Student: The target is a DUF6988 family protein from Betaproteobacteria: MTYDEALAVARRDAHALAERLLGQQLKSDRRSRVALSCFAIAQQHHSSIIVLLSHPSPLQASAFALLRPLAEAIFRGLWVAHCASEEKAENLHTGAKKQIDMATIVRELIEAGGKAGDHPDFYRRVWPHLSAFTHSYEASLDPWLQGQDVEANFEDGDLMSLLKRTHLMCQCIEAGVLSMRADPSET

The starting minibinder is: MSERQREVVERLLRELERYTDDPEIREAYEEARRLAEEDSAEAFLKIILIYLFAFFEIDYKDFERRRRR

Structure prediction before any mutation:
């Protein structure tokens, strides 16, 4: 599969996802609305990556820069849906002055997802890798620093990898929305 | 799990299977397959998290390879 073919597939997949999410939409309770907003932001980042790569003069550096915000939006959505107190979810909705950091969000998700005692090897393996990712923003500079020029030098292999990562994470948007089945008042 | 949740789980697991040449990803895949048999809301959330972890592990290993070159 060529890069151009992969990009065309990614555009079709993004459109299909948007249509499926449109049919799922608007829960009335405040927690669900905040979580859905996080997933809507993630979907917008996903679509923006594809638009930036599809531009006649592709904006590759900007597309790569959206990968982490895409991941963070997914983690925030899952965290609001499954971990956050109503007060913390409300603070995120109002643009809270003191945002909880991503490492804490990820830790709480791991704890909510299975309690360390139930699956200790899974959580022991997950936490170090996820924690390292949340602090590894220097990686976005490697393409800029490898040559003698300031211009970014993205290879087709790197662009294919970006598309693969974007696609894999996009699946989590739909999964995240579907994970919001439980009504808090029904517990 | 709902029918739509099961459809999403199968999609996630098929994506993970593509990377099972990596032993750590294979271990994550096998655990996610086991959780899919539990057929519960808790298992569904755990599968999502395994998928995200495997994705970040793949990304981290690719990042480390670049730093070594």
């Amino acid at each position: 599969m060529t890069y151009d073919e992969a990009l065309a597939v990614a555009r079709r997949d993004a459109h299909a996802l948007a249509e499926r999410l449109l049919g799922q939409q608007l829960k009335s309770d405040r927690r669900s609305r905040v979580a859905l907003s996080c997933f809507a932001i993630a979907q917008q980042h996903h679509s923006s990556i594809i638009v930036l790569l599809s531009h006649p003069s592709p904006l590759q550096a900007s597309a790569f820069a959206l990968l982490r915000p895409l991941a963070e939006a997914i983690f925030r959505g899952l965290w609001v849906a499954h971990c956050a107190s109503e007060e913390k979810a409300e603070n995120l909705h109002t643009g809270a002055k003191k945002q909880i950091d991503m490492a804490t969000i990820v830790r709480e998700l791991i704890e909510a997802g299975g309690k360390a005692g139930d699956h200790p090897d899974f959580y022991r393996r997950v936490w170090p890798h996820l924690s390292a990712f949340t602090h590894s923003y220097e990686a976005s500079l490697d393409p800029w620093l490898q040559g003698q020029d300031v211009e970014a030098n993205f290879e087709d292999g790197d662009l294919m990898s970006l598309l693969k990562r974007t696609h894999l994470m996009c699946q989590c948007i739909e999964a995240g929305v579907l994970s919001m089945r439980a009504d808090p008042s029904e517990t | 799990m709902s029918e739509r949740q099961r459809e999403v789980v199968e999609r996630l697991l098929r994506e993970l299977e593509r990377y099972t040449d990596d032993p750590e990803i294979r271990e994550a895949y096998e655990e996610a397959r086991r959780l899919a048999e539990e057929d519960s809301a808790e298992a569904f959330l755990k599968i999502i998290l395994i998928y995200l972890f495997a994705f970040f592990e793949i990304d981290y290993k690719d990042f480390e390879r670049r730093r070594r070159r």

Tutor: All structures and binding effects here are computed rather than measured, so they may be mistaken.

Student: The first trial is R11T/A28L/Y51L. Binder R11 bonds with target Q171 and E174, A28 has no stable contact, and Y51 lies against target L168, Q171 and C172. Is binding predicted to fall?

Tutor: Yes, plainly. The binder shifts, T11 only grazes target Q171, L28 grazes V126, and L51 loses its hold. Losing either the salt bridge at 11 or the ring at 51 could be responsible.

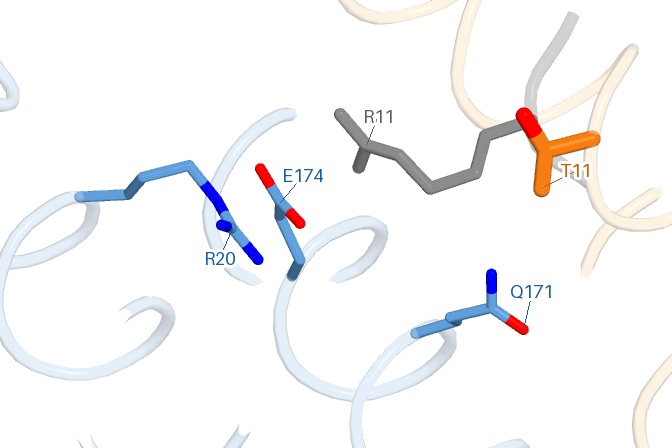
R11T near target R20, Q171 and E174, with the old side chain gray, the new one orange and target residues blue. These views use one predicted model apiece and draw its polar contacts as dashes; the text counts only contacts that most of the models share.

Student: Binder E24, in helix 2, just brushes target R125. Does E24D enhance predicted binding?

Tutor: No, it is essentially unaltered, so the parent stays. D24 forms a salt bridge with R125, apparently worth little overall.

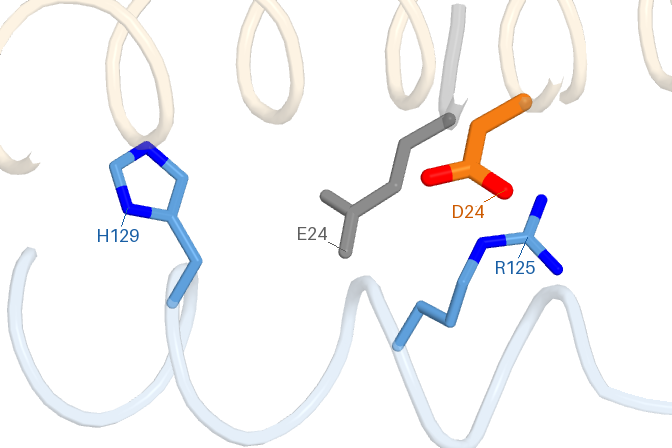
E24D with target R125 and H129.

Student: Binder S2 grazes target R181, while in helix 1, V8 rests on target E174, A175 and L178, and L12 on Q171. In the model, does S2R/V8N/L12E tighten or loosen the complex?

Tutor: It loosens it greatly, leaving no reliable placement to inspect. Making two greasy packing residues polar is a plausible cause, though R2 may contribute.

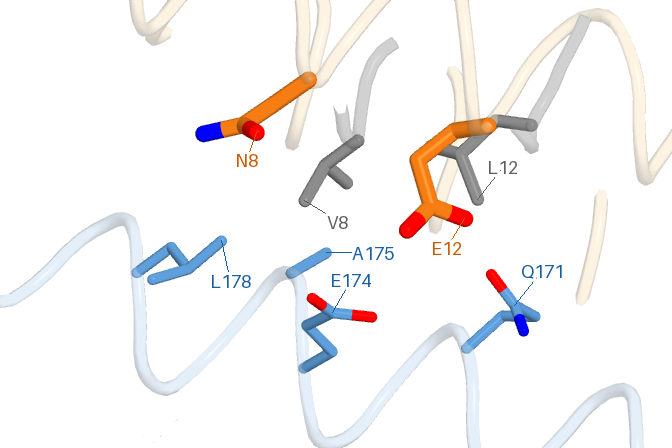
V8N/L12E with target Q171, E174, A175 and L178.

Student: Binder Q5 hydrogen-bonds to the backbone of target L178, Y19 skims K164, and D59 touches F133 and pairs with R165. Does Q5M/Y19W/D59V show enhanced predicted affinity over the parent?

Tutor: No, sharply diminished. The binder moves, with M5 against target L178, W19 skimming R165 and V59 against F133. The hydrogen bond and salt bridge are gone, perhaps without enough new packing to compensate.

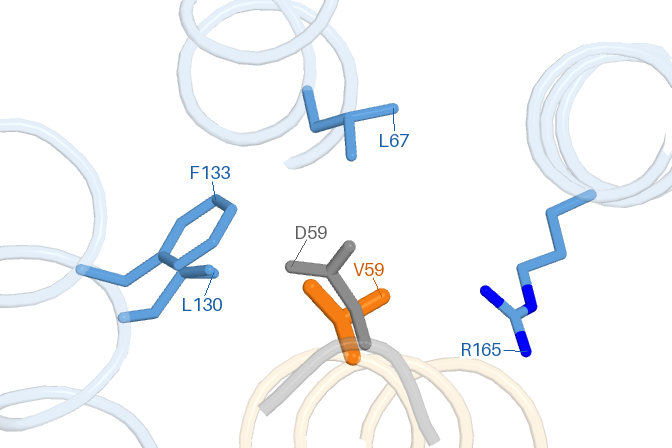
D59V with target L67, L130, F133 and R165.

Student: Binder R4 pairs with target E174 and leans on L178, E24 brushes R125, and Y60 touches H129 and A132. Does R4K/E24R/Y60K disrupt the modelled association?

Tutor: No, it is about unaffected, and the parent stays. K4 keeps target L178, R24 reaches H129, and K60 disengages. The binder shifts, bringing its E31 against target F122, which may offset the losses.

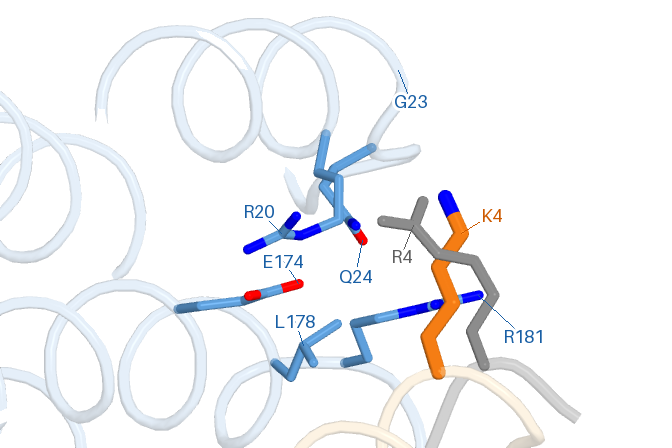
R4K with target R20, E174, L178 and R181.

Student: In helix 3, binder L45 contacts target H82, and F53 contacts V126. What verdict do the predictions give L45A/F53T?

Tutor: Very unfavourable; binding drops steeply. Both keep their partners, but the binder shifts and its R11 loses a hydrogen bond to target Q171. The smaller side chains probably fill the hydrophobic surface poorly.

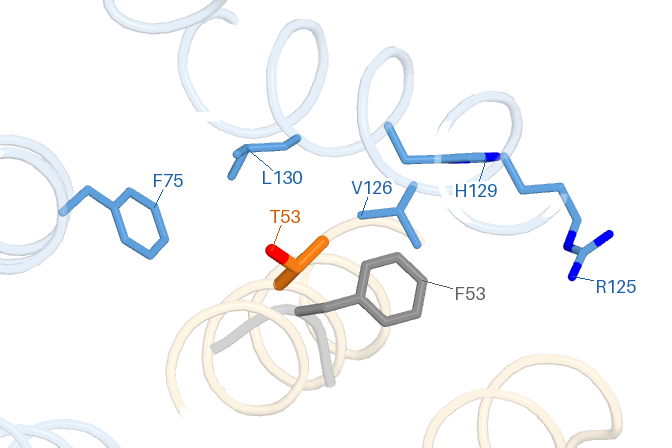
F53T with target F75, V126 and L130.

Student: Binder L52 sits against target F75 and C172. Is L52Q predicted to reduce binding?

Tutor: Yes, drastically. Q52 touches the same residues, so the likely problem is burying an amide in greasy surroundings, where it gives up water without good hydrogen bonds in return.

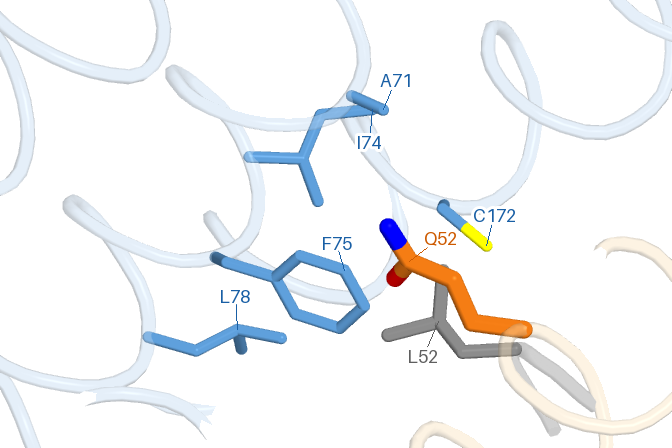
L52Q with target I74, F75, L78 and C172.

Student: Binder F53 touches target V126, and F63 has no lasting contact. Does F53I/F63L enhance computed binding?

Tutor: No, it clearly reduces it. I53 reaches target V126 and L130, L63 remains unengaged, and binder I48 loses target L78. A branched side chain may fit worse than a ring at 53, but F63L could also matter.

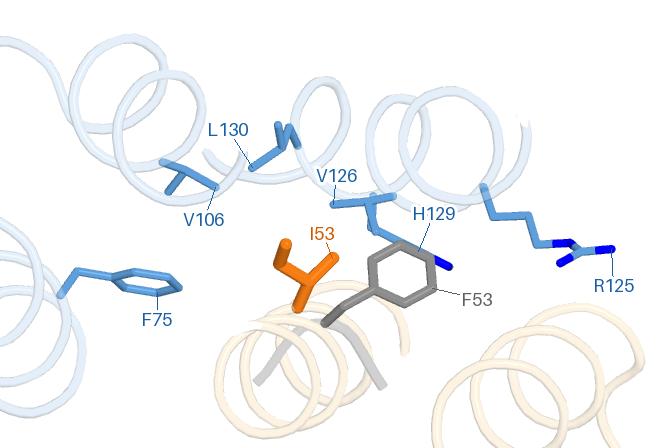
F53I with target F75, V126 and L130.

Student: Binder F44 lies on target A175, L178 and S179, while I50 makes no consistent contact. Does F44Y/I50V tighten or loosen the modelled complex?

Tutor: It plainly tightens it and becomes the parent. Y44 keeps those partners and hydrogen-bonds to the backbone of target A175. The binder resettles with V50 against target A116 and G117. Either the added hydroxyl or a snugger fit against those small residues could help.

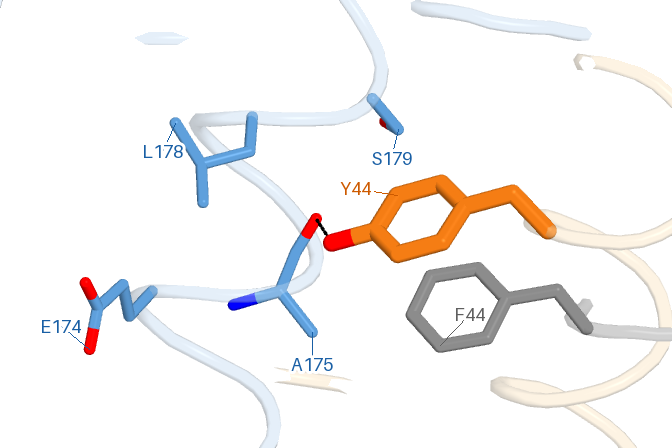
F44Y with target A175, L178 and S179.

Student: Binder Y51 lies along target L168, Q171 and C172, hydrogen-bonding to the L168 backbone. F55 covers target R165, L168 and M169, and D59 now touches H129 while pairing with R165. Does Y51F/F55V/D59M improve predicted affinity over the parent?

Tutor: Yes, it is clearly enhanced, and all three carry forward. F51 keeps the packing without the hydroxyl, V55 touches target L168, and M59 reaches L67, R165 and M169. Binder Y19 gains a hydrogen bond to target R165. Shrinking 55 may make room for methionine, which reaches farther than the earlier valine at 59, though no replacement is isolated.

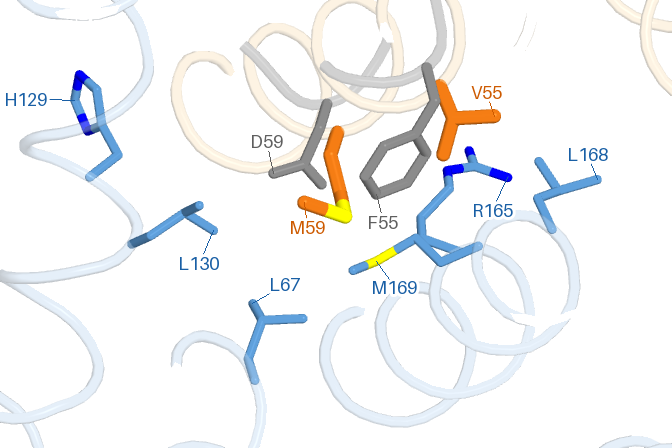
F55V/D59M with target L67, R165, L168 and M169.

Student: Binder L12 touches target Q171, and E15 hydrogen-bonds to H167 beside L168. Is L12M/E15D predicted to disrupt association?

Tutor: No, association is much the same, and the parent is kept. M12 extends to target C172 and A175, and D15 bonds with H167 and Q171. Each retains its chemical character, which may explain the tolerance.

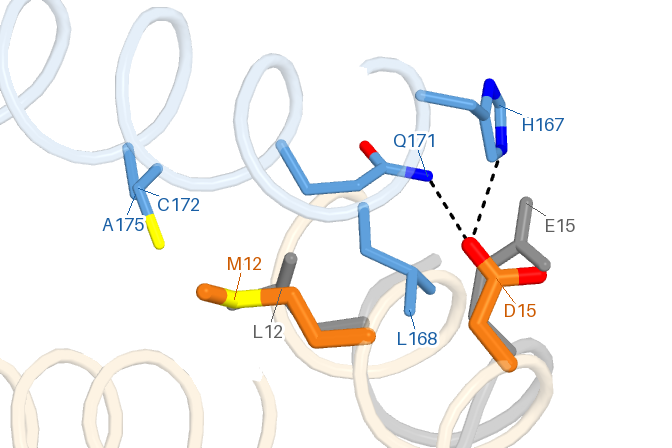
L12M/E15D with target H167, Q171, C172 and A175.

Student: Binder R18, in helix 1, has no persistent target contact. What is the predicted verdict on R18E?

Tutor: Favourable; binding plainly goes up, making this the parent. E18 has no persistent contact either, so contacts do not explain the gain. A negative charge might suit the region of target K164 and R165, but that is conjecture.

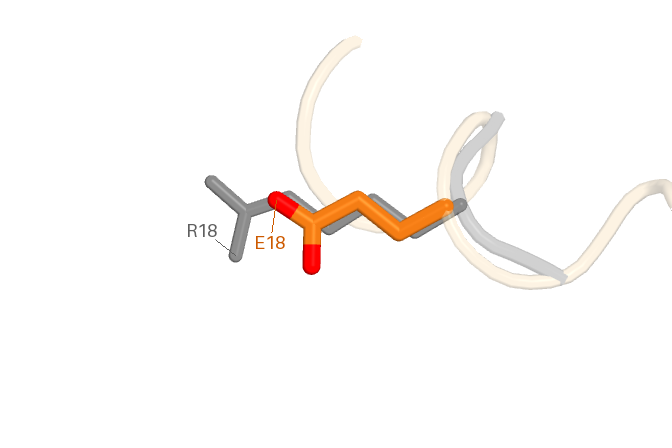
R18E, with no target residue close enough to be drawn.

Student: Binder Y19 hydrogen-bonds to target R165 and rests on L168. Does Y19R reduce modelled binding?

Tutor: Yes, clearly. R19 keeps target L168 but loses the hydrogen bond and brings positive charge near target K164, probably causing repulsion.

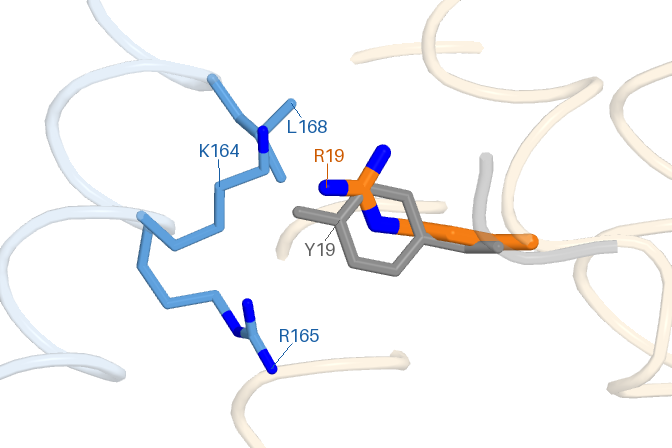
Y19R with target K164, R165 and L168.

Student: Binder Y44 touches target A175 and bonds to its backbone, and L52 lies against F75 and C172. Does Y44T/L52Q enhance predicted binding?

Tutor: No, it greatly reduces it. The binder shifts, T44 loses contact, and Q52 again sits by target F75 and C172. L52Q was very costly alone, so the share due to Y44T is unclear.

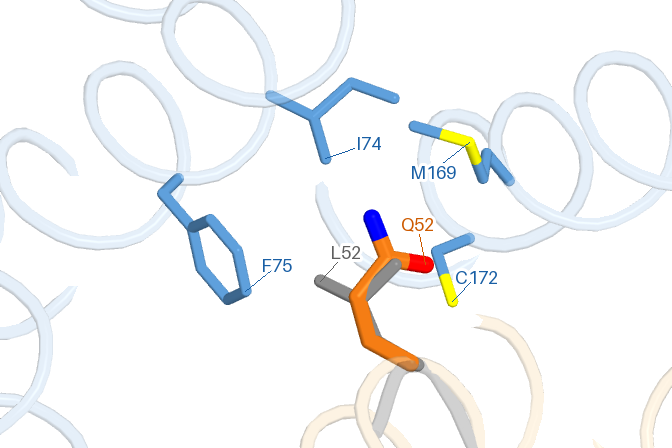
L52Q with target I74, F75, M169 and C172, the old binder overlaid on the new pose.

Student: Binder E15 meets target H167 and L168, V50 meets A116 and G117, and F51 meets L168, Q171 and C172. In the model, does E15D/V50L/F51L tighten or loosen the complex?

Tutor: It loosens it severely. D15 still bonds to target H167, but the binder shifts and both leucines lose contact. E15D was tolerated alongside L12M, so suspicion falls on the leucines, and L51 has disengaged before.

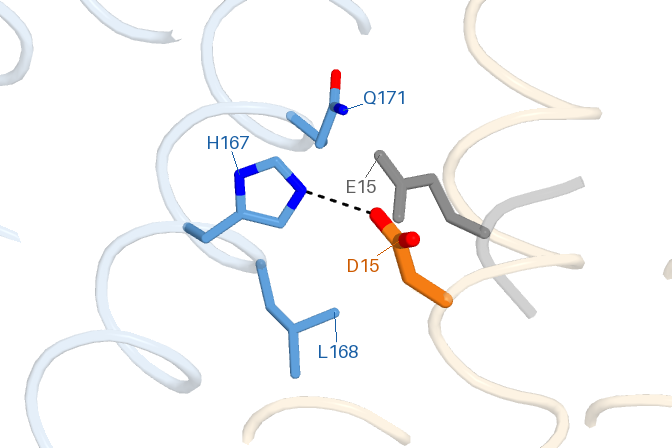
E15D with target H167, L168 and Q171.

Student: Binder D62 forms a salt bridge with target R165. Does D62Q show enhanced computed affinity over the parent?

Tutor: No, plainly diminished. Q62 hydrogen-bonds to target S161 instead, and binder M59 loses target M169. The neutral amide seems a poor substitute for the charge pair.

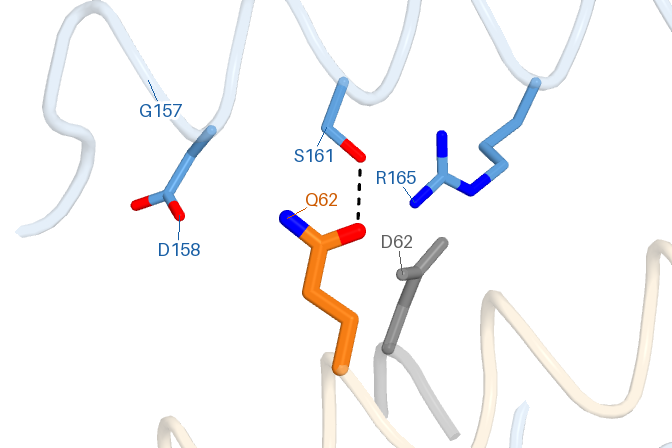
D62Q with target D158, S161 and R165.

Student: Which design comes out best overall?

Tutor: The one carrying R18E/F44Y/I50V/Y51F/F55V/D59M, predicted to bind far better than the start, with a confidently modelled interface: MSERQREVVERLLRELEEYTDDPEIREAYEEARRLAEEDSAEAYLKIILVFLFAVFEIMYKDFERRRRR

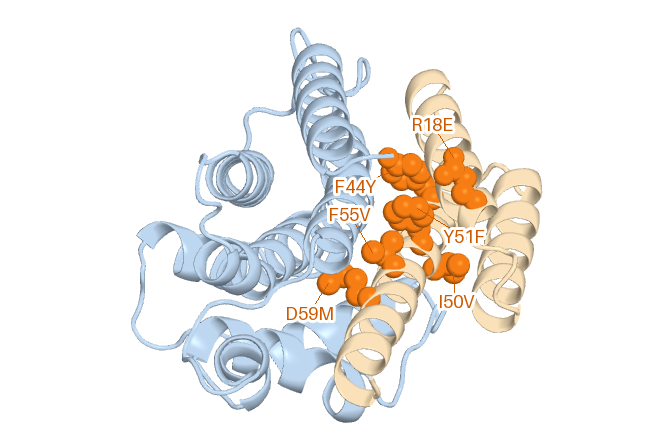
The final complex, with the target pale blue, the binder pale orange and side chains that differ from the start as orange spheres.

Student: What does this target want from a binder?

Tutor: The predictions favor a hydrophobic face on binder helix 3. The clearest case is leucine at 52, against target F75 and C172. They also favor aromatic rings at 51, along target L168, Q171 and C172, and at 53, which in the best design nestles among target F75, V106, I110 and F122. Binder F56 and F63 add packing. Y44 with V50, and V55 with M59 and F51, are supported as groups.

Helix 1 contributes greasy side chains at 8 and 12, along target Q171 to L178. At the edge, the predictions favor acids at binder 18 and 62 and tyrosine at 19, with D62 and Y19 both engaging target R165.

They disfavor polar residues in the hydrophobic core, positive charge beside target K164 and neutralizing binder D62. Designs that give up the ring at 51 or 53 also fare worse, although those replacements never come alone.